# Side-chain substitutions in a nanobody against a peptidase inhibitor family I36 protein

A site that mixes an aromatic ring with charged side chains and open backbone groups poses a double problem. A binder must shield the nonpolar surface from water while supplying partners for the polar groups it covers. Such a site, formed by strands and loops of a peptidase inhibitor family I36 protein from Varibaculum, was the target of the nanobody (VHH) described here. Structures and outcomes were computed, with each effect judged from a model's rating of the interface and nothing measured experimentally.

Target sequence: MSTFKRLSGALAATAMLISGIVCAPAAQAAPSCSSGYVCMWNGINGTGTKFKYSSSANHTHQIHSVYFNYRKMGTKFTTERNGRGHRITSYTPSQRGFRNWDRINWKACRSHQDFKI

Starting nanobody sequence: QVQLVESGGGLVQAGGSLRLSCGASGTTSSIELTGWYRQASGKQRELVASIWSDGGTNYADSVKGRFTISRDNAKNTVYLQMNSLKPEDTAVYYCKAFANGRTILESYWGQGTQVTVSS

In silico complex, binder last:
């Protein structure tokens, strides 16, 4: 029933361990985010809880990693609600993709505020 | 609430330089982001460069190393210094400002200034 997926990890080359090299593990699924959304996680590398947005919002959760996938809008991340306070960072559609946030910023964000490109 | 006036466009030979200016008036303290856009004949308008009120900048790949965006807060003016100009830089250049709004930043456009680069 279960086959290759149980051989995942550096230990998957365990069948190859007998031959001396561990085959690369099954990679954890790459973080994903639907087109037109910005996705945030409270863990690095897209781990922990995923939060998905298609519009401006206030947050109570931490942000450790982000996948920015808006196509026609940018957004700014700020330290206070409703787009107020200090700008932590921002993205535009030319900056689509996944990234981890610096630890200093993990607890800093209280909102993101969108803007049309 | 915000009015933008571009200036500095014109005709220049390839390899030359121009500096565009975007002067802002009205409730200028609410402006958080200003960008330069361009639209070549028959093409879609594209972002060229932008600058946040805190100084953070962004550039299109096609202009990195040649164009520099900057701001002078005392004059409420954002500049685009365009060096090493190429014929493909020919376009109408527009300034766009983004100001605080309730749910999203509100935007305002200038009327545009023509830049023509001859070979």

Residues were numbered sequentially along each chain, not by an antibody scheme. Each mutant was made from, and compared with, the best design so far, called the parent.

In the starting model, binder Leu33 (CDR1), Trp52 (CDR2), Phe98 and Leu105 (both CDR3) gathered around target Phe115. Binder Glu32 and Asp54 formed salt bridges with target Lys76 and Arg87, respectively. CDR3 ran along the target's C-terminal strand, making hydrogen bonds that included a main-chain pairing between binder Leu105 and target Asp114.

## The margins near target Arg87 and Gln113

The first mutant combined Gly56 to Ala with Asn100 to Gln and was predicted to bind more tightly than the starting design. Position 56, in CDR2, only grazed target Arg87 with either residue. In CDR3, the longer Gln100 turned a marginal contact with target Gln113 into a hydrogen bond, while the backbone of binder Gly101 lost its bond to that residue. Neither substitution could be credited alone, and both were carried forward.

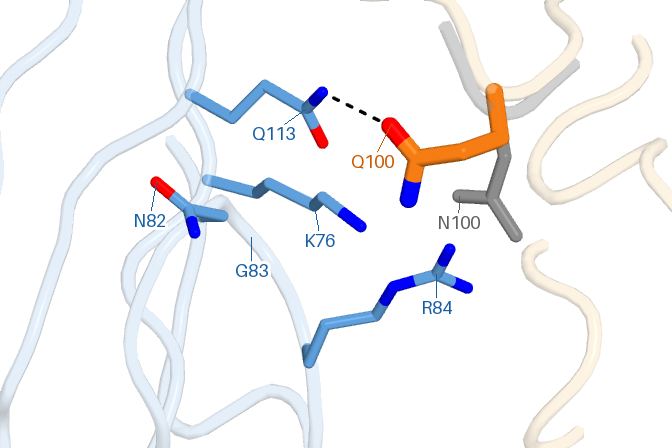
Binder Asn100 to Gln, with the old side chain in gray, the new one in orange and target residues, including Lys76, Arg84 and Gln113, in blue. Only one of the repeated predictions is pictured each time, with dashes for its possible hydrogen bonds; the discussion ignores those that don't recur across predictions.

Gln100 to Arg scored above the parent and was retained. Unlike the glutamine, Arg100 had no persistent partner on the target, but the hydrogen bond from the binder's Gly101 backbone to target Gln113 returned. The benefit may therefore have been indirect, arising from how the loop sat.

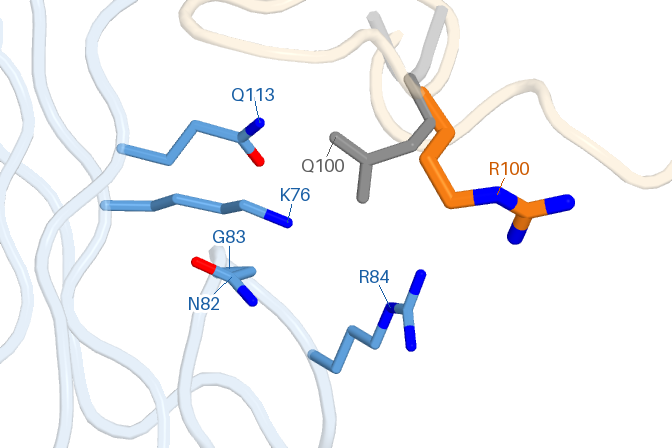
Binder Gln100 to Arg, shown with target Lys76, Asn82, Gly83, Arg84 and Gln113.

## The surface around target Asp114 and Phe115

With Ile104 to Leu, in CDR3, the modelled interaction became far weaker. Ile104 had rested against target Asp114, whereas the mutant could not be placed reliably on the target. Since the two side chains are isomers, shape was the likely cause: the β-branched isoleucine may better support an extended backbone beside the target strand.

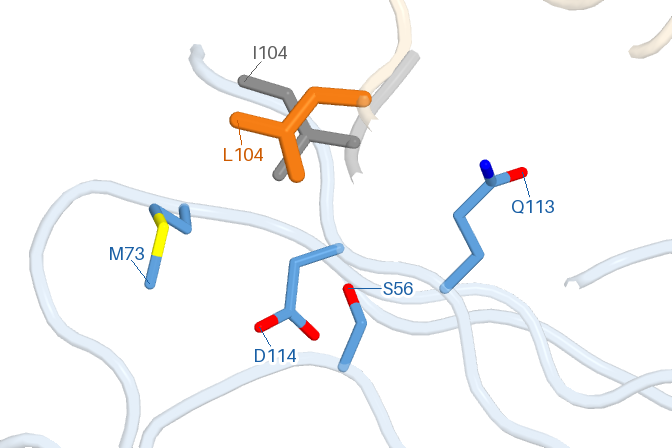
Binder Ile104 to Leu, with target Ser56, Met73, Gln113 and Asp114.

Asp54 to Trp together with Leu105 to Val gave a much poorer predicted binder. In the parent, Asp54 paired with target Arg87, while Leu105 lay against target Phe115 and shared a main-chain hydrogen bond with target Asp114. No dependable arrangement emerged for the mutant. Removing the charge, shortening the nonpolar side chain, or both could have been responsible.

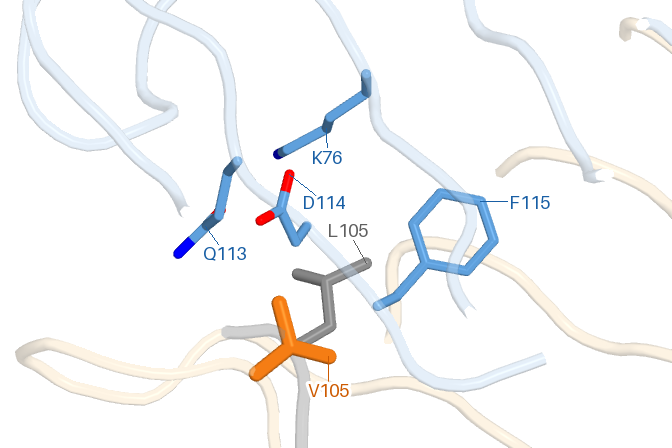
Binder Leu105 to Val, overlaid on the parent's pose, with target Lys76, Gln113, Asp114 and Phe115.

The Trp52 to Ser mutant scored far below the parent. The CDR2 indole had contacted target Lys76, Arg87, Ser90 and Phe115, and was hydrogen-bonded to Ser90. Serine can also form hydrogen bonds but offers almost none of that broad surface, which probably explained why the model found no convincing complex.

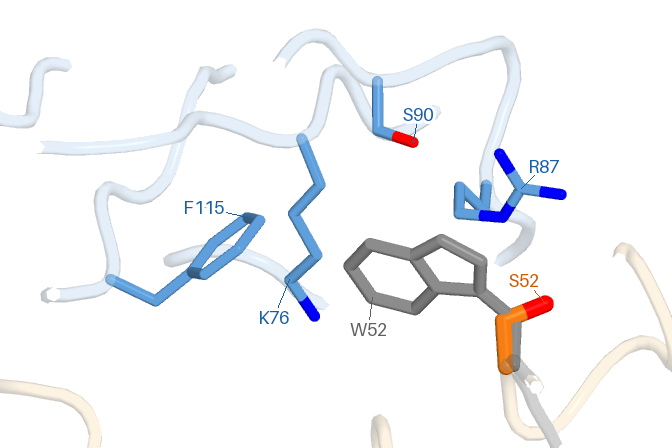
Binder Trp52 to Ser, overlaid on the parent's pose, with target Lys76, Arg87, Ser90 and Phe115.

Changing Leu105 to Asn made the modelled interaction much weaker, and the nanobody's placement became uncertain. Asparagine is close to leucine in size and could in principle keep the main-chain bond to target Asp114. The result thus suggested that a polar amide was a poor replacement for hydrocarbon against target Phe115.

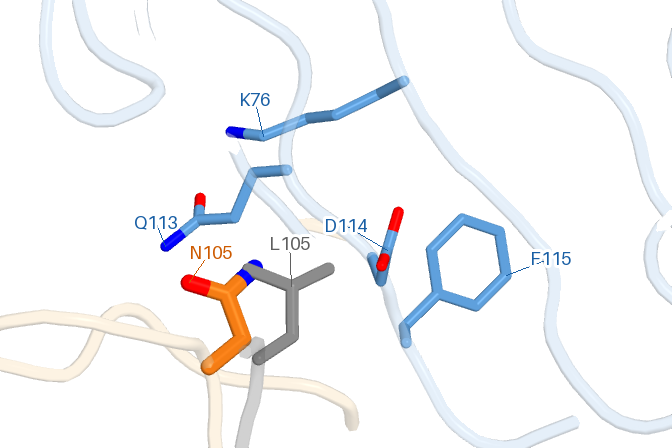
Binder Leu105 to Asn, superposed on the parent complex, with target Lys76, Gln113, Asp114 and Phe115.

A mutant carrying Leu33 to Gln and Phe98 to Tyr was predicted to bind far more weakly. Both original side chains had touched target Phe115, and the mutant adopted no well-defined position. Each substitution added a polar group that might be costly to bury beside the ring, but their effects were not separated.

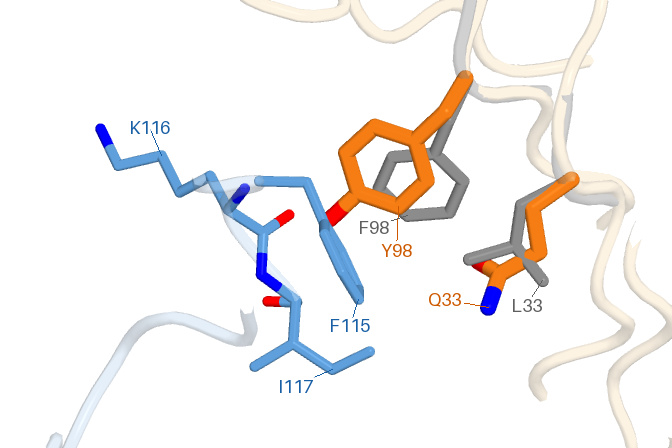
Binder Leu33 to Gln and Phe98 to Tyr, overlaid on the parent's pose, with target Phe115, Lys116 and Ile117.

## The CDR3 loop and the CDR2 edge

Gly101 to Glu produced a far poorer predicted binder. The glycine backbone had been hydrogen-bonded to target Gln113, and the mutant's contacts could not be assigned with confidence. Glycine permits backbone angles that other residues resist, so the substitution may have strained CDR3, although the added charge could also have mattered.

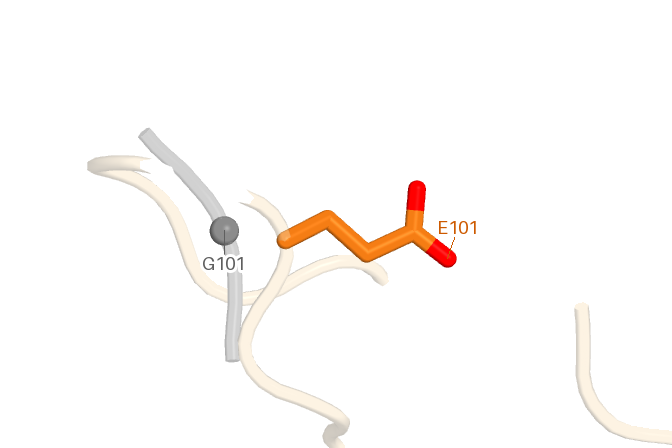
Binder Gly101 to Glu, overlaid on the parent's pose, with no target residue near enough to be drawn.

Asp54 to Trp, now made alone, scored far below the parent. A bulky neutral ring could not replace the salt bridge to target Arg87, and no reliable complex was obtained. Whether through lost charge or added bulk, this substitution sufficed for a large loss, leaving the effect of its earlier companion, Leu105 to Val, unknown.

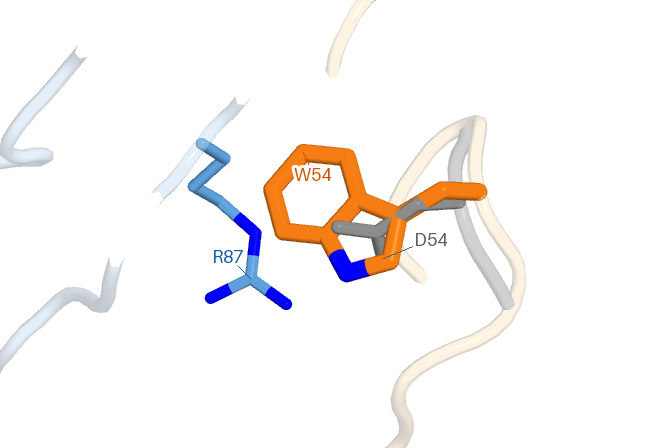
Binder Asp54 to Trp, superposed on the parent complex, with target Arg87.

When Ile104 to Leu was paired with Leu105 to Arg, the modelled interaction became much weaker. The parent's packing against target Asp114 and Phe115 gave way to an uncertain placement. A charged side chain seemed ill suited to the phenyl ring, but Ile104 to Leu had already caused a large drop alone, so the arginine could not be judged.

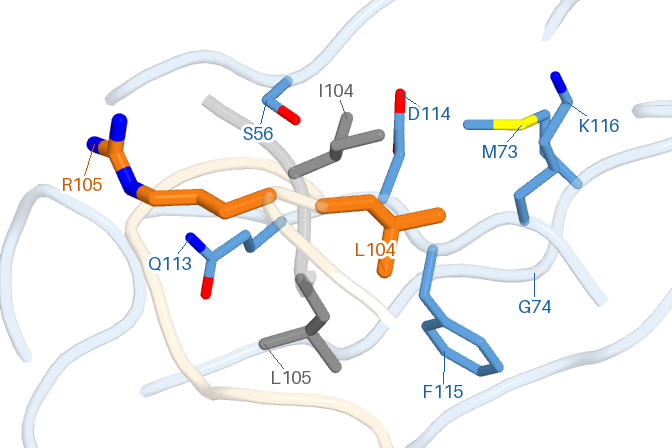
Binder Ile104 to Leu and Leu105 to Arg, overlaid on the parent's pose, with target residues including Met73, Asp114 and Phe115.

Leu105 to Met was predicted to bind more tightly, and this mutant became the parent. Met105 kept the main-chain bond to target Asp114 and the contact with Phe115, and also lay against target Lys76 and Gln113. Its flexible, unbranched side chain apparently reached further across the site while remaining nonpolar enough for the ring.

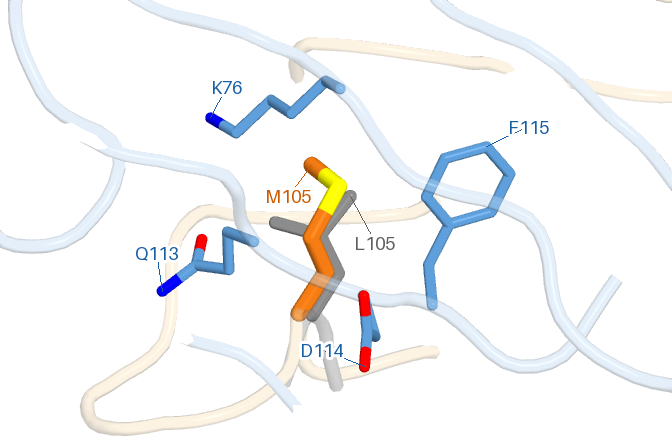
Binder Leu105 to Met, with target Lys76, Gln113, Asp114 and Phe115.

The combination of Gly101 to Leu and Ile104 to His scored far below this parent. Leu101 had no lasting contact in place of the glycine's hydrogen bond, and His104 left target Asp114 and merely brushed Gln113. Binder Thr103 also lost its backbone bond to target Ser56, while Met105 lost its packing against target Gln113 and its pairing with Asp114. These wider losses suggested that one or both substitutions had displaced the loop.

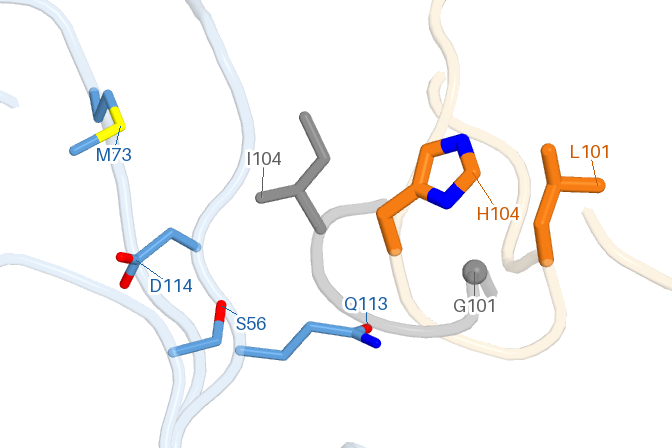
Binder Gly101 to Leu and Ile104 to His, with target Ser56, Met73, Gln113 and Asp114.

## CDR1 and CDR3 along the target's C-terminal strand

Thr103 to Asn scored about level with the parent and was not adopted. This CDR3 position kept its backbone hydrogen bond to target Ser56 and gained another to target Gln113. An additional bond in the model thus brought no evident benefit, perhaps because it only replaced one with water.

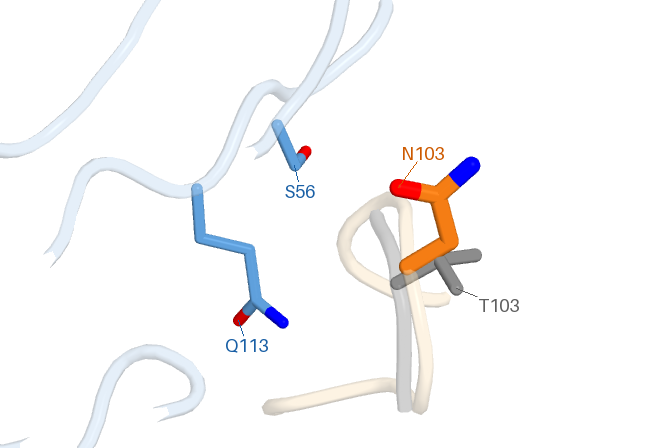
Binder Thr103 to Asn, with target Ser56 and Gln113.

Leu33 to Glu with Thr103 to Asp yielded a much poorer predicted binder. Leu33 had covered part of target Phe115 and the Thr103 backbone had bonded to target Ser56, but the mutant lacked a trustworthy binding geometry. Burying a carboxylate beside the ring was a plausible cause, although this pair alone could not establish it.

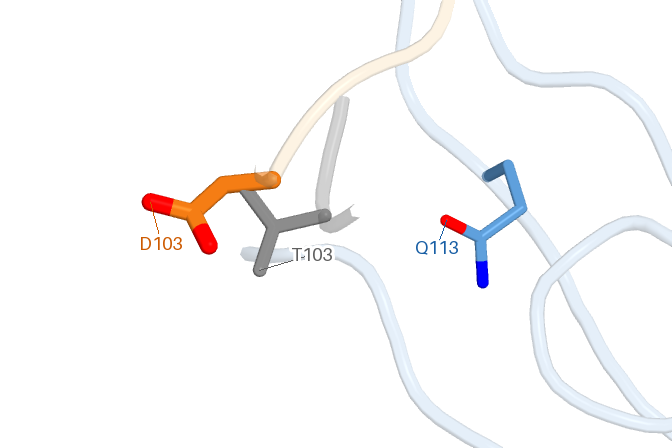
Binder Thr103 to Asp, with target Gln113.

The Gly101 to Ser mutant was predicted to bind far more weakly. Ser101 preserved the backbone hydrogen bond to target Gln113, so the contacts did not explain the result. That even a small, neutral side chain was costly pointed to a conformational need for glycine.

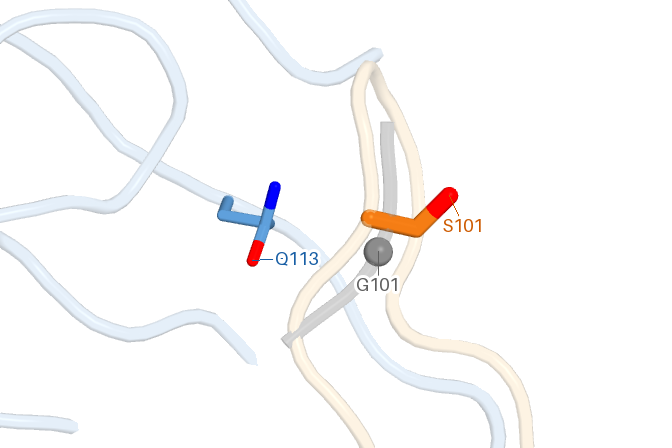
Binder Gly101 to Ser, with target Gln113.

After the substitution of Gly101 to Lys, the modelled interaction was much weaker. The complex was too uncertain to show whether the bond to target Gln113 survived. Acidic, neutral and basic replacements had now all scored poorly, which favored backbone geometry over charge as the explanation.

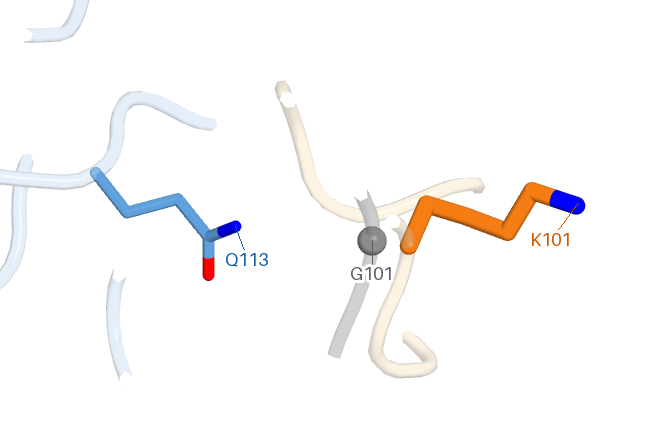
Binder Gly101 to Lys, with target Gln113.

Leu33 to Asn scored far below the parent. The CDR1 leucine had leaned on target Phe115, whereas Asn33 made no consistent contact with the target. This single substitution supported a need for nonpolar surface at position 33, in keeping with the double mutants that had placed glutamine or glutamate there.

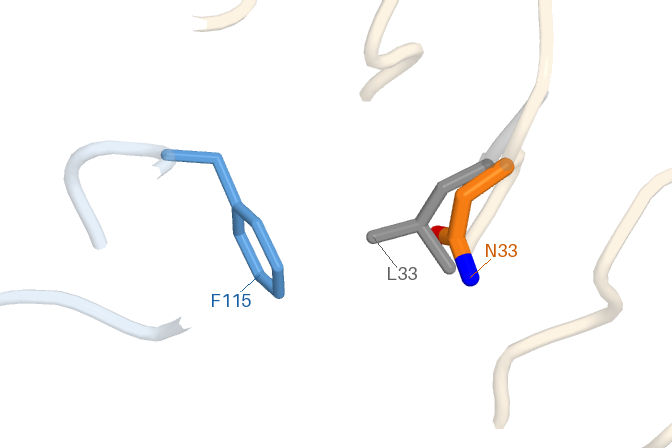
Binder Leu33 to Asn, with target Phe115.

Introducing Gly101 to His alongside Met105 to Asp gave a far poorer predicted binder, with no settled position on the target. The pair removed the glycine that bonded to target Gln113 and put a short, charged side chain where methionine had spanned target Lys76, Gln113 and Phe115. Earlier mutants made either substitution a credible cause.

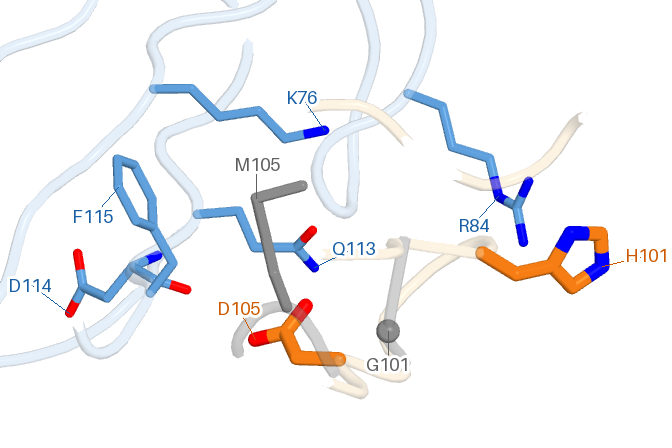
Binder Gly101 to His and Met105 to Asp, overlaid on the parent's pose, with target residues including Lys76, Gln113 and Phe115.

The mutant with Phe98 to Trp and Thr103 to Asp was predicted to bind more tightly, and both substitutions were kept. Trp98 maintained the packing against target Phe115 and added a hydrogen bond to the backbone of target Lys116, presumably through the indole NH that phenylalanine lacks. The Asp103 backbone retained the bond to target Ser56 and gained one to Gln113. Asn103 had made the same bonds without benefit, but aspartate also added a charge, so the gain could not be assigned to either substitution. Its acceptance here did make Glu33 the likelier liability in the earlier pairing.

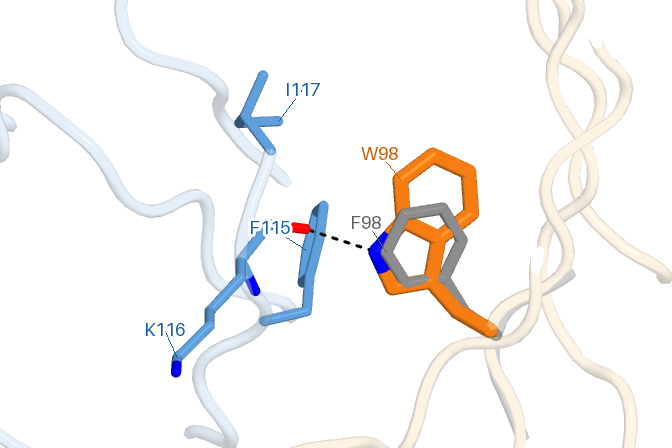
Binder Phe98 to Trp, with target Phe115, Lys116 and Ile117.

## The interface as a whole

This last mutant was the best design overall. It scored far above the starting nanobody, and its interface was predicted with confidence. It carried Gly56 to Ala, Phe98 to Trp, Asn100 to Arg (by way of Gln), Thr103 to Asp and Leu105 to Met.

Final nanobody sequence: QVQLVESGGGLVQAGGSLRLSCGASGTTSSIELTGWYRQASGKQRELVASIWSDGATNYADSVKGRFTISRDNAKNTVYLQMNSLKPEDTAVYYCKAWARGRDIMESYWGQGTQVTVSS

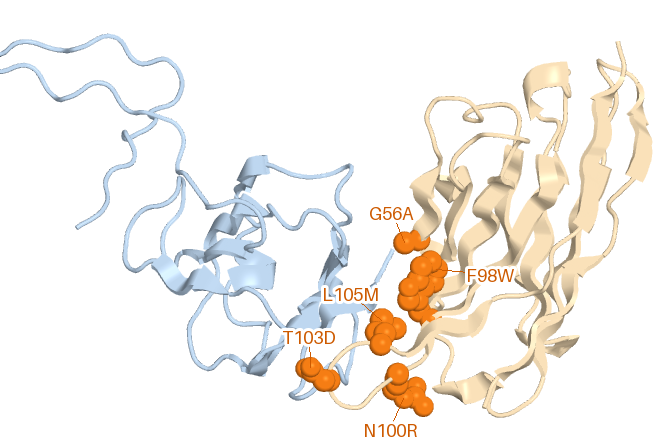
The whole final complex, with the target in pale blue, the binder in pale orange and side chains that differ from the start as orange spheres.

The predictions favored a nonpolar enclosure for target Phe115, built from binder Leu33, Trp52, an aromatic residue at 98 and a flexible hydrophobic residue at 105, where methionine scored above leucine. Around it, the best design kept acidic Glu32 and Asp54 opposite target Lys76 and Arg87, and Lys96 against the backbone of target Lys116, although Glu32 and Lys96 were never varied.

They also favored a CDR3 able to lay its backbone along the target strand, with glycine at 101 and isoleucine at 104, the latter contacting target Met73, Asp114 and Lys116 in the final model. Binder positions 100 and 103 accepted several polar or charged residues, and 56 accepted alanine. The changes to avoid, by these predictions, were polar residues at 33 or 105, a small residue at 52, a bulky neutral replacement for Asp54, a side chain at 101, and even a shift of branching at 104.